# Designing a nanobody against a Mesorhizobium RNA-binding protein

The target is an RNA-binding protein from Mesorhizobium, or possibly one domain of it.

Target sequence: MPFSRYNGVFEPADLELLQRVFNQLCYERRLAQKDREQREDLATQIIREFNSGTTDEADLLQAFSRRHRRA

Starting nanobody, numbered sequentially along its chain: QLQLQESGPGLVKPSETLSLTCTVSGGSISSGYAILSWIRQPPGKGLEWIGHIFPGGSTYYNPSLENRVTISVDTSKNQFSLKLSSVTAADTAVYYCARFSLGDSSSGASYYRGQGTLVTVSS

Modelled complex:
Amino acid sequence: MPFSRYNGVFEPADLELLQRVFNQLCYERRLAQKDREQREDLATQIIREFNSGTTDEADLLQAFSRRHRRA
Amino acid sequence: QLQLQESGPGLVKPSETLSLTCTVSGGSISSGYAILSWIRQPPGKGLEWIGHIFPGGSTYYNPSLENRVTISVDTSKNQFSLKLSSVTAADTAVYYCARFSLGDSSSGASYYRGQGTLVTVSS
Repeated sequence: MPFSRYNGVFEPADLELLQRVFNQLCYERRLAQKDREQREDLATQIIREFNSGTTDEADLLQAFSRRHRRA
Repeated sequence: QLQLQESGPGLVKPSETLSLTCTVSGGSISSGYAILSWIRQPPGKGLEWIGHIFPGGSTYYNPSLENRVTISVDTSKNQFSLKLSSVTAADTAVYYCARFSLGDSSSGASYYRGQGTLVTVSS
């Protein structure tokens, strides 16, 4: 991974990984498509965590799953 | 396919405000869970993230620039914009707009970036 901060560029594998993490966390938190504000907030949090250097799928899931679903 | 096109002045004087617009065509700026970003690359250097905005208006900025940056979105025009105030020669760069989106029921994640536009800060 680059050693600088997030530079706004996503590789194809990153897109697929982030989509899987987002889908899994939405499922775990029972966020339907109607819950747009909550899904947007989650998407933001995932991107911020990815930008901070957490780029492994399991680590991303673990970072958000320790907080129990009913957030 | 979505396309992104940067537009704005290619030459800006020191101390003035750099202003760019990104026009999105081929689809809605707000479909999915989109992140609308501005990125720049100074000559001979790597890419630097400037900030991003969600179509709903929430913004996030690179801390090194946040005092001088405003990103805004106009979903009715399918556009988002960058204003960078008090520019110096250090702000000379190729500026790119980009759209990253996580998908919902009908699409997967996607990423599109404009071709870039050079902005030169010169006295």

All structures are predicted, and every effect comes from comparing modelled interfaces, not from measurement.

## Variant 1

Q: The binder's Tyr60 rests on target Thr44, while Ala109 touches target Leu15 and hydrogen-bonds through its backbone to target Gln19. Binder Gly108 and Ser110 make only glancing contact. What do Tyr60→Leu, Gly108→Pro, Ala109→Pro and Ser110→Thr do together?

A: Predicted binding is stronger, so this becomes the incumbent, the design carried forward. The pose shifts: Leu60 meets target Arg48 and Asn51, and Pro109 lies against target Leu15, Glu16 and Gln19 without the hydrogen bond. The prolines may stiffen CDR3, though no substitution is tested alone.

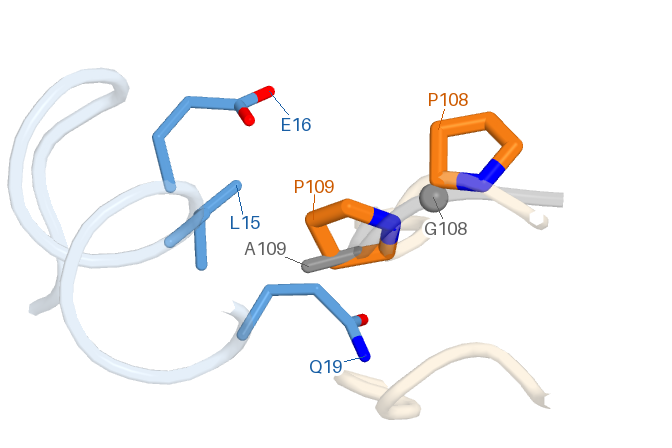
Ala109→Pro and Gly108→Pro, with old side chains gray, new ones orange, and target Leu15, Glu16 and Gln19 blue. Each close-up shows one of several predicted models, with close polar atoms joined by dashes; the text goes by what most predictions agree on, which may be fewer bonds.

## Variant 2

Q: In CDR3, Phe100 contacts target Phe10, Leu15, Leu18 and Ile47, the Gly103 backbone bonds to target Gln19, and Tyr111 touches target Leu15. How do Phe100→Ile, Gly103→Gln and Tyr111→Leu fare?

A: The calculation favors them, giving a new incumbent. Ile100 keeps target Phe10 and Leu15, and the other positions retain their partners. Aliphatic side chains may fit this hydrophobic patch more easily than rings.

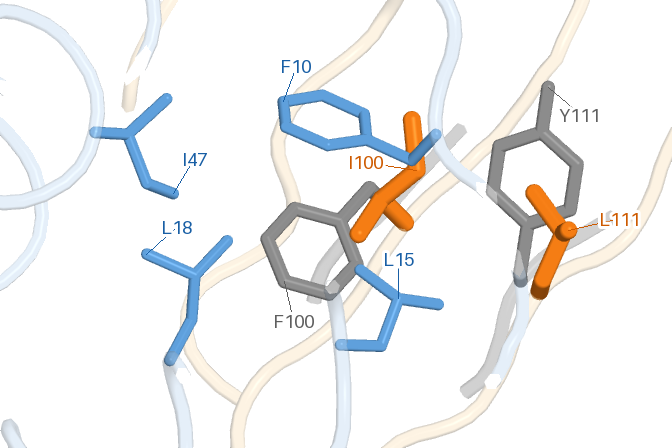
Phe100→Ile and Tyr111→Leu beside target Phe10, Leu15, Leu18 and Ile47.

## Variant 3

Q: Phe54 in CDR2 lies across target Thr44, Ile47 and Arg48. What follows from Phe54→Pro?

A: The predicted effect is strongly negative, and no reliable pose emerges. Proline probably cannot cover this helical surface as the ring does, and may distort the loop.

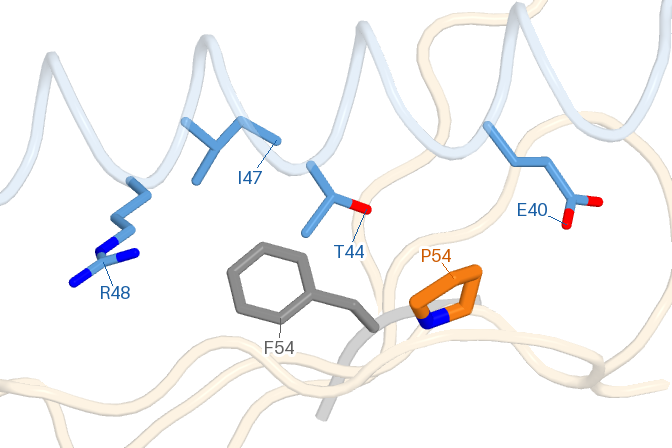
Phe54→Pro with target Glu40, Thr44, Ile47 and Arg48.

## Variant 4

Q: Tyr33 in CDR1 nestles against target Phe22, Arg39 and Glu40, hydrogen-bonding to that arginine. What does Tyr33→Asp do?

A: Predicted binding is far weaker, with no dependable placement. Aspartate removes the aromatic surface and may be repelled by target Glu40.

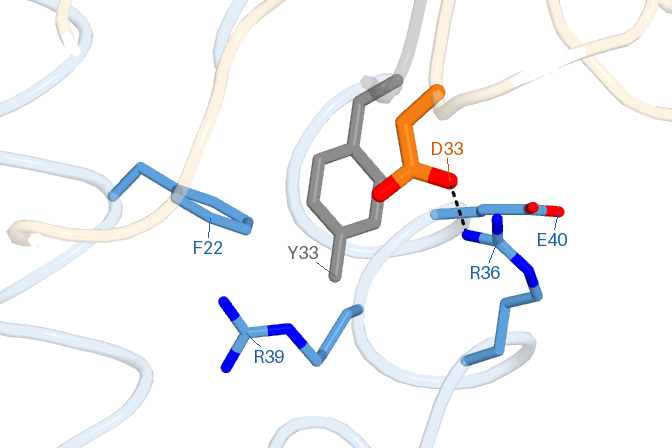
Tyr33→Asp with target Phe22, Arg36, Arg39 and Glu40.

## Variant 5

Q: Binder Tyr33 bonds to target Arg39, Ile100 and Pro109 share target Leu15, and Ser105 grazes the interface. How do Tyr33→Thr, Ile100→Leu, Ser105→Thr and Pro109→Arg perform?

A: The variant underperforms badly in silico, and its pose is uncertain. Losing the tyrosine is a plausible cause, but the other substitutions may contribute.

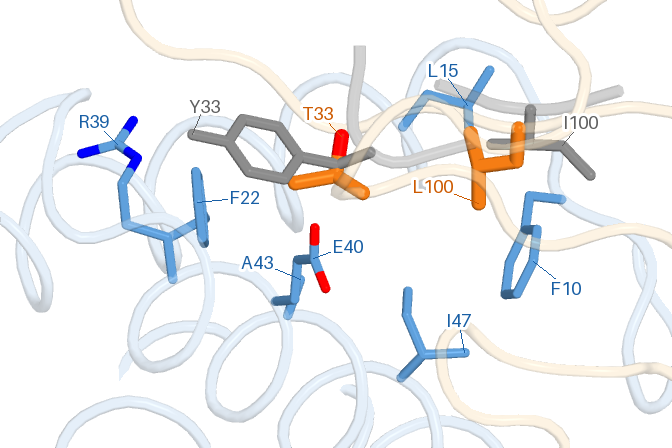
Tyr33→Thr and Ile100→Leu amid target residues including Phe10, Leu15, Phe22 and Arg39.

## Variant 6

Q: Asp104 in CDR3 touches target Gln33 and forms salt bridges with target Arg36 and Arg39. What is the effect of Asp104→Gln?

A: It is heavily disfavored by the calculation. Gln104 only brushes those residues, suggesting that negative charge holds the loop against the arginines.

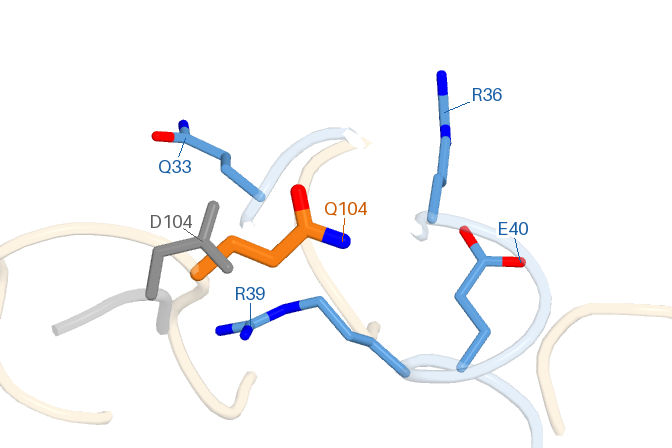
Asp104→Gln near target Gln33, Arg36, Arg39 and Glu40.

## Variant 7

Q: Ser101 in CDR3 has no lasting contact with the target. What happens with Ser101→Ala?

A: The variant outperforms the incumbent in silico and replaces it. Ala101 makes no steady contact either, and binder Pro109 loses target Glu16, so contacts do not explain the gain. An effect on loop shape is possible.

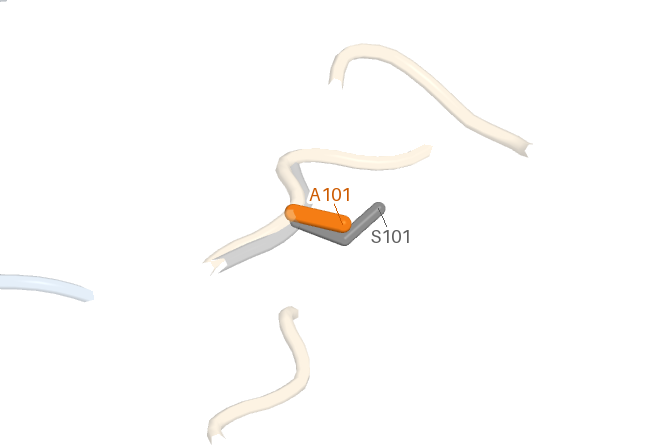
Ser101→Ala, with no target residue close enough to draw.

## Variant 8

Q: Binder Tyr33, Ser58 and Gln103 hydrogen-bond to target Arg39, Arg48 and Gln19 respectively, while Leu102 sits against target Leu18, Gln19 and Phe22. What comes of Tyr33→Trp, Ser58→Asn, Leu102→Tyr and Gln103→His?

A: Predicted binding is much weaker. In a shifted pose, Trp33 merely skims target Ala43, Tyr102 keeps only target Gln19, Asn58 bonds to target Asp41, and His103 preserves the backbone bond. The larger rings at 33 and 102 may not fit around target Phe22.

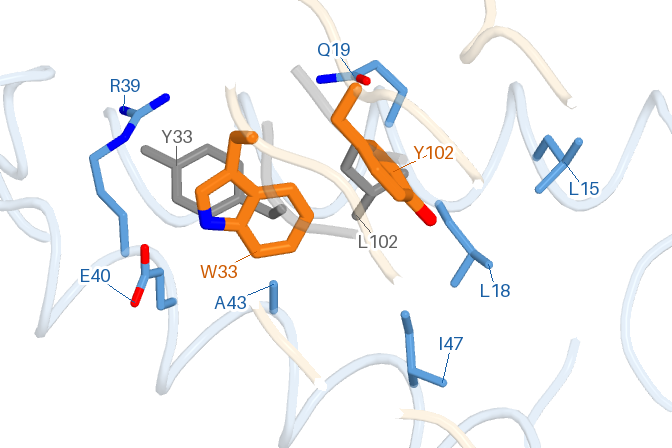
Leu102→Tyr and Tyr33→Trp with target residues including Leu18, Gln19, Arg39 and Ala43.

## Variant 9

Q: Binder Ile35 touches target Ile47 and the Gln103 backbone bonds to target Gln19, whereas binder Ala34 and Ser105 make little or no contact. How do Ala34→Val, Ile35→Ala, Gln103→Gly and Ser105→Pro fare?

A: Their predicted effect is negative. Val34 reaches target Ala43 and Ile47, and Pro105 meets target Asn23. However, Ala35 nearly loses its partner, and binder Tyr33 leaves target Phe22 and Arg39, losses that may outweigh the gains.

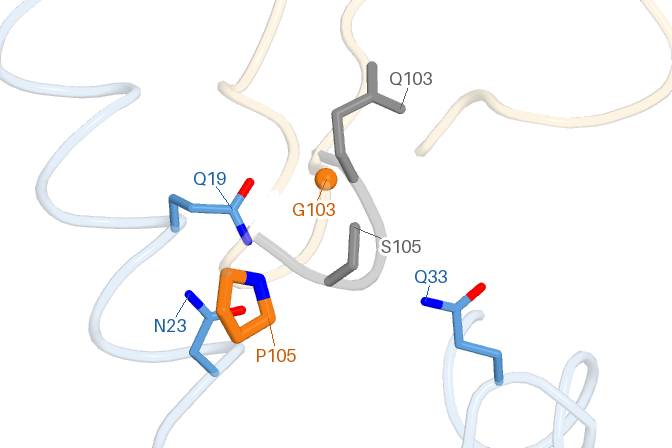
Gln103→Gly and Ser105→Pro beside target Gln19, Asn23 and Gln33.

## Variant 10

Q: Ser105 in CDR3 lightly brushes target Asn23, Gln33 and Arg39. What does Ser105→Ala do?

A: Predicted binding is essentially unchanged, and the incumbent stays. Alanine brushes the same residues, so the hydroxyl seems dispensable.

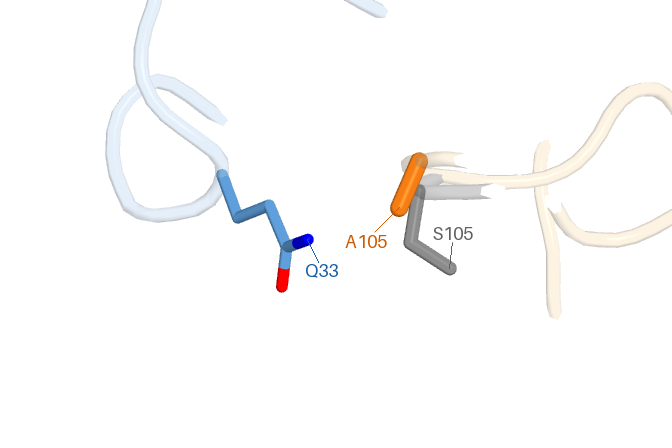
Ser105→Ala near target Gln33.

## Variant 11

Q: Binder Ile100 and Leu102 cover hydrophobic target residues, Asp104 pairs with target Arg39, and Ser105 sits at the rim. What results from Ile100→Val, Leu102→Phe, Asp104→Tyr and Ser105→Asp?

A: The calculation strongly disfavors the set. Val100 loses target Phe10, Phe102 trades target Phe22 for Leu15, and Tyr104 touches target Gln33 and Arg39 without a salt bridge. Asp105 finds no steady partner, so the charge apparently cannot simply move next door.

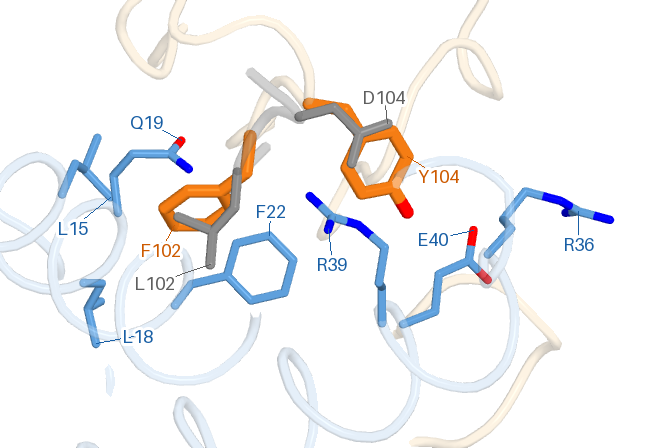
Leu102→Phe and Asp104→Tyr with target residues including Leu15, Leu18, Phe22 and Arg39.

## Variant 12

Q: Binder Ser105 skims target Asn23, Gln33 and Arg39. How does Ser105→Pro perform alone?

A: It underperforms in silico. Pro105 still grazes target Gln33 and Arg39, and some packing is gained elsewhere, so contacts offer little explanation. Proline may constrain this stretch of backbone unfavorably.

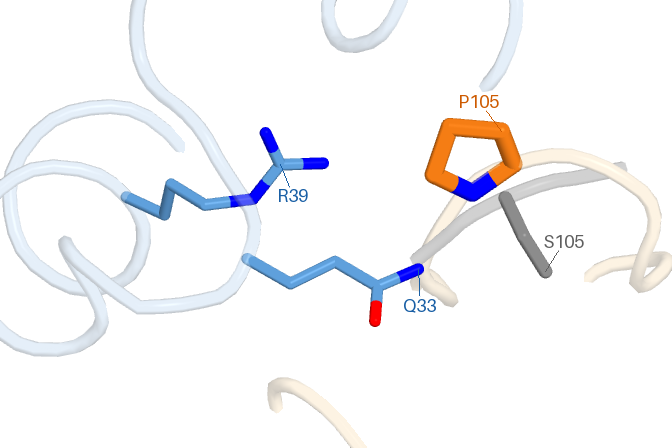
Ser105→Pro near target Gln33 and Arg39.

## Variant 13

Q: Binder Tyr33 bonds to target Arg39, Ile35 meets target Ile47, and Ile100 and Pro109 contact target Leu15. What do Tyr33→Ile, Ile35→Arg, Ile100→Asn and Pro109→Leu do?

A: Predicted binding weakens sharply. Ile33 lacks the hydrogen bond and Asn100 hardly reaches the target, although Arg35 meets target Phe10 and Ile47 and Leu109 keeps proline's partners. Polar groups at 35 and 100 probably suit this hydrophobic surface poorly.

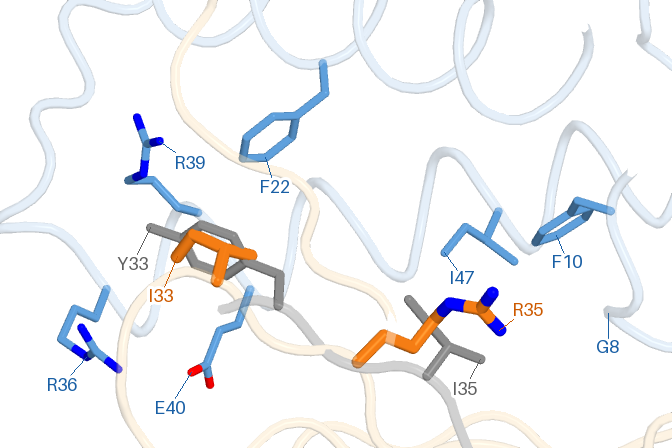
Tyr33→Ile and Ile35→Arg with target residues including Phe10, Phe22, Arg39 and Ile47.

## Variant 14

Q: Binder Ala34 has no steady partner, Gln103 bonds to target Gln19, Pro109 rests on target Leu15 and Gln19, and Thr110 skims that leucine. What follows from Ala34→Thr, Gln103→Gly, Pro109→Ala and Thr110→Ser?

A: This variant is disfavored by the calculation. Ala109 keeps only target Leu15, binder Ile100 loses that leucine, and the Asp104 salt bridge disappears. A more flexible CDR3 could explain these scattered losses.

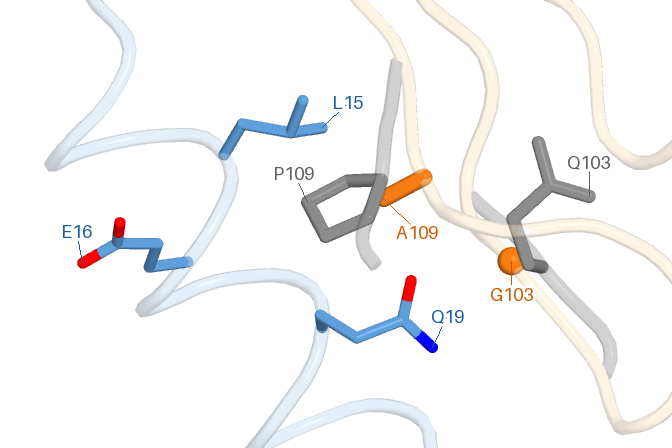
Pro109→Ala and Gln103→Gly beside target Leu15, Glu16 and Gln19.

## Variant 15

Q: Leu102 in CDR3 presses against target Leu18, Gln19 and Phe22. What is the effect of Leu102→His?

A: The predicted effect is large and negative, leaving no trustworthy pose. A polar ring likely matches this mostly hydrophobic site poorly, and the tyrosine and phenylalanine variants suggest shape matters too.

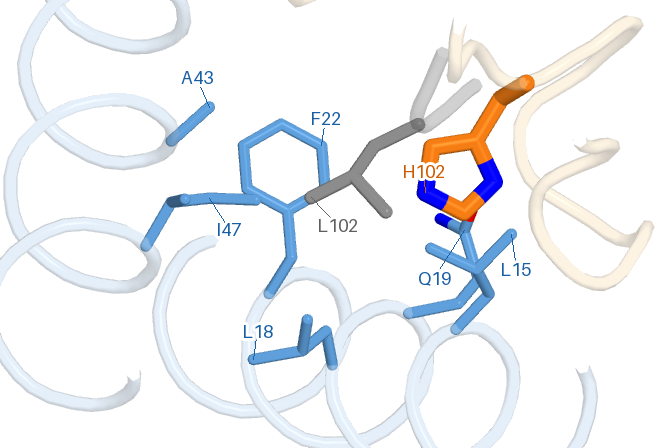
Leu102→His laid onto the incumbent's pose, with target residues including Leu18, Gln19 and Phe22.

## Variant 16

Q: Binder Gln103 bonds to target Gln19, Ser105 grazes the target, and Ser30 and Ser106 lack steady contacts. How do Ser30→Ile, Gln103→Leu, Ser105→Ala and Ser106→Gly fare?

A: They greatly underperform in silico, and the binder cannot be placed reliably. Since Ser105→Ala alone is neutral, the cause probably lies with the others or the combination.

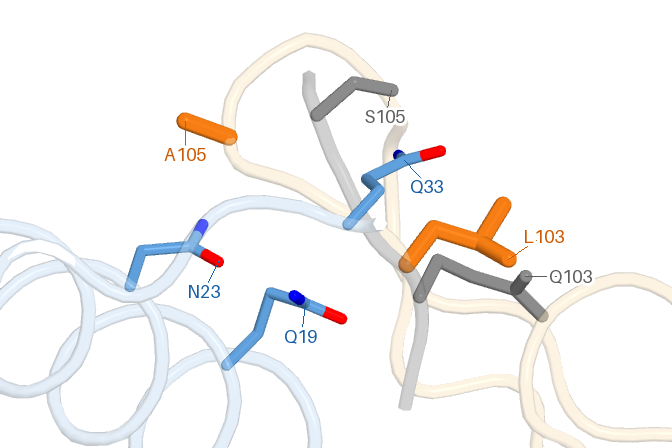
Gln103→Leu and Ser105→Ala near target Gln19, Asn23 and Gln33.

## Variant 17

Q: Binder Ser105 lies just within reach of target Asn23, Gln33 and Arg39. What happens with Ser105→Leu?

A: Predicted binding is far weaker, with no convincing pose. Given that alanine is tolerated, leucine may be too bulky here.

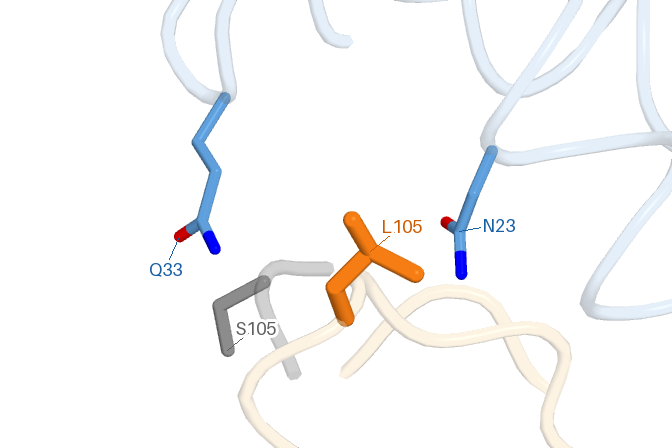
Ser105→Leu near target Asn23 and Gln33.

## Variant 18

Q: Binder Ile35 contacts target Ile47, Gln103 bonds to target Gln19, and Ser105 is peripheral. What do Ile35→Ala, Gln103→Gly and Ser105→Pro do without variant 9's Ala34→Val?

A: The predicted effect is again negative. Ala35 loses contact, Gly103 keeps the backbone bond, and Pro105 skims target Arg39. Binder Tyr33 holds its partners this time, implicating the valine in their earlier loss. Ser105→Pro, disfavored alone, may explain part of the decline.

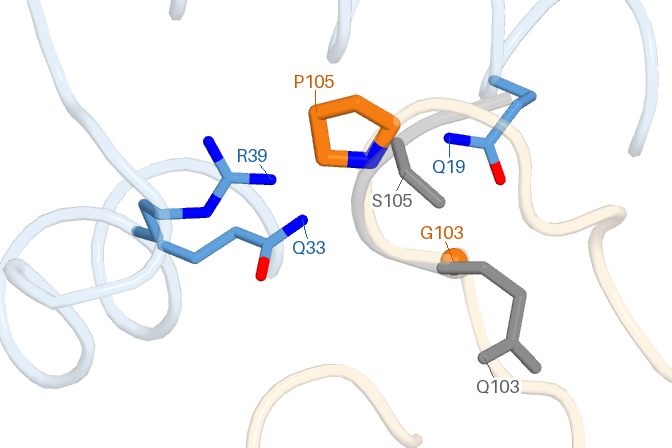
Gln103→Gly and Ser105→Pro with target Gln19, Gln33 and Arg39.

## Variant 19

Q: Binder Tyr33 lies against target Phe22, Arg39, Glu40 and Ala43, hydrogen-bonding to the arginine. What does Tyr33→Phe do?

A: The calculation disfavors it strongly. The ring keeps most of its packing, but the hydrogen bond vanishes, and binder Phe54 and Ser58 lose target Arg48. The hydroxyl appears to help position the wider interface.

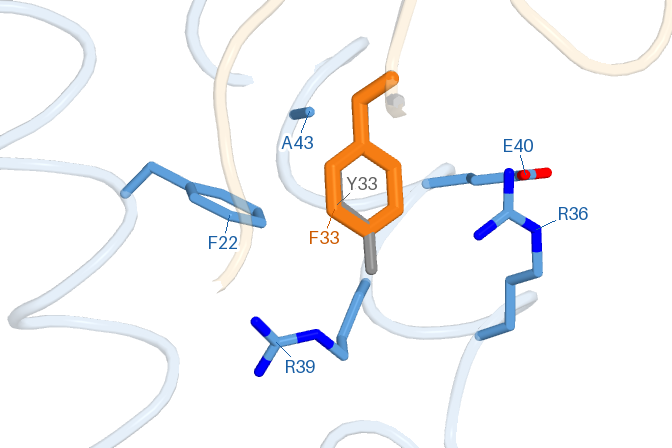
Tyr33→Phe with target Phe22, Arg36, Arg39, Glu40 and Ala43.

## What this target wants from a binder

The best design is variant 7, which also carries the substitutions of variants 1 and 2. Its interface is confidently modelled, and predicted binding is far stronger than at the start.

Final sequence: QLQLQESGPGLVKPSETLSLTCTVSGGSISSGYAILSWIRQPPGKGLEWIGHIFPGGSTLYNPSLENRVTISVDTSKNQFSLKLSSVTAADTAVYYCARIALQDSSSPPTLYRGQGTLVTVSS

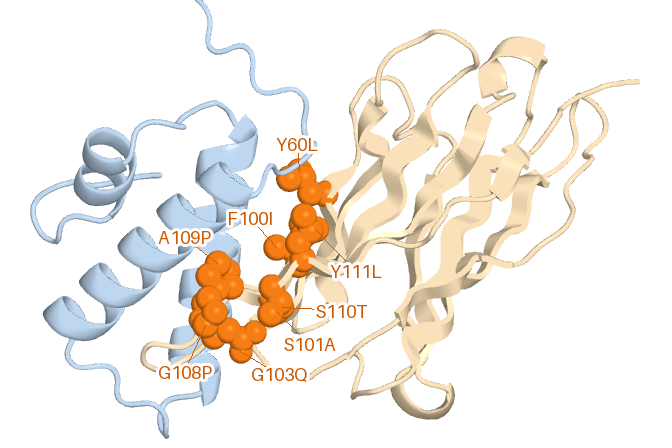
The final complex, with the target pale blue, the binder pale orange, and side chains that differ from the start as orange spheres.

The predictions most clearly favor tyrosine at binder position 33, with its hydroxyl available to target Arg39, and a negative charge at 104 for the same arginine. They also favor phenylalanine at 54 across target Thr44, Ile47 and Arg48, and leucine at 102 against target Leu18, Gln19 and Phe22. Alanine is preferred to serine at 101, despite making no steady contact.

Grouped substitutions give less direct support for aliphatic side chains at binder positions 35, 60, 100 and 111, and for prolines at 108 and 109. The predictions argue against replacing Tyr33, neutralizing Asp104, or placing proline at 54, aromatic rings at 102, or leucine or proline at 105, where serine and alanine do about equally well.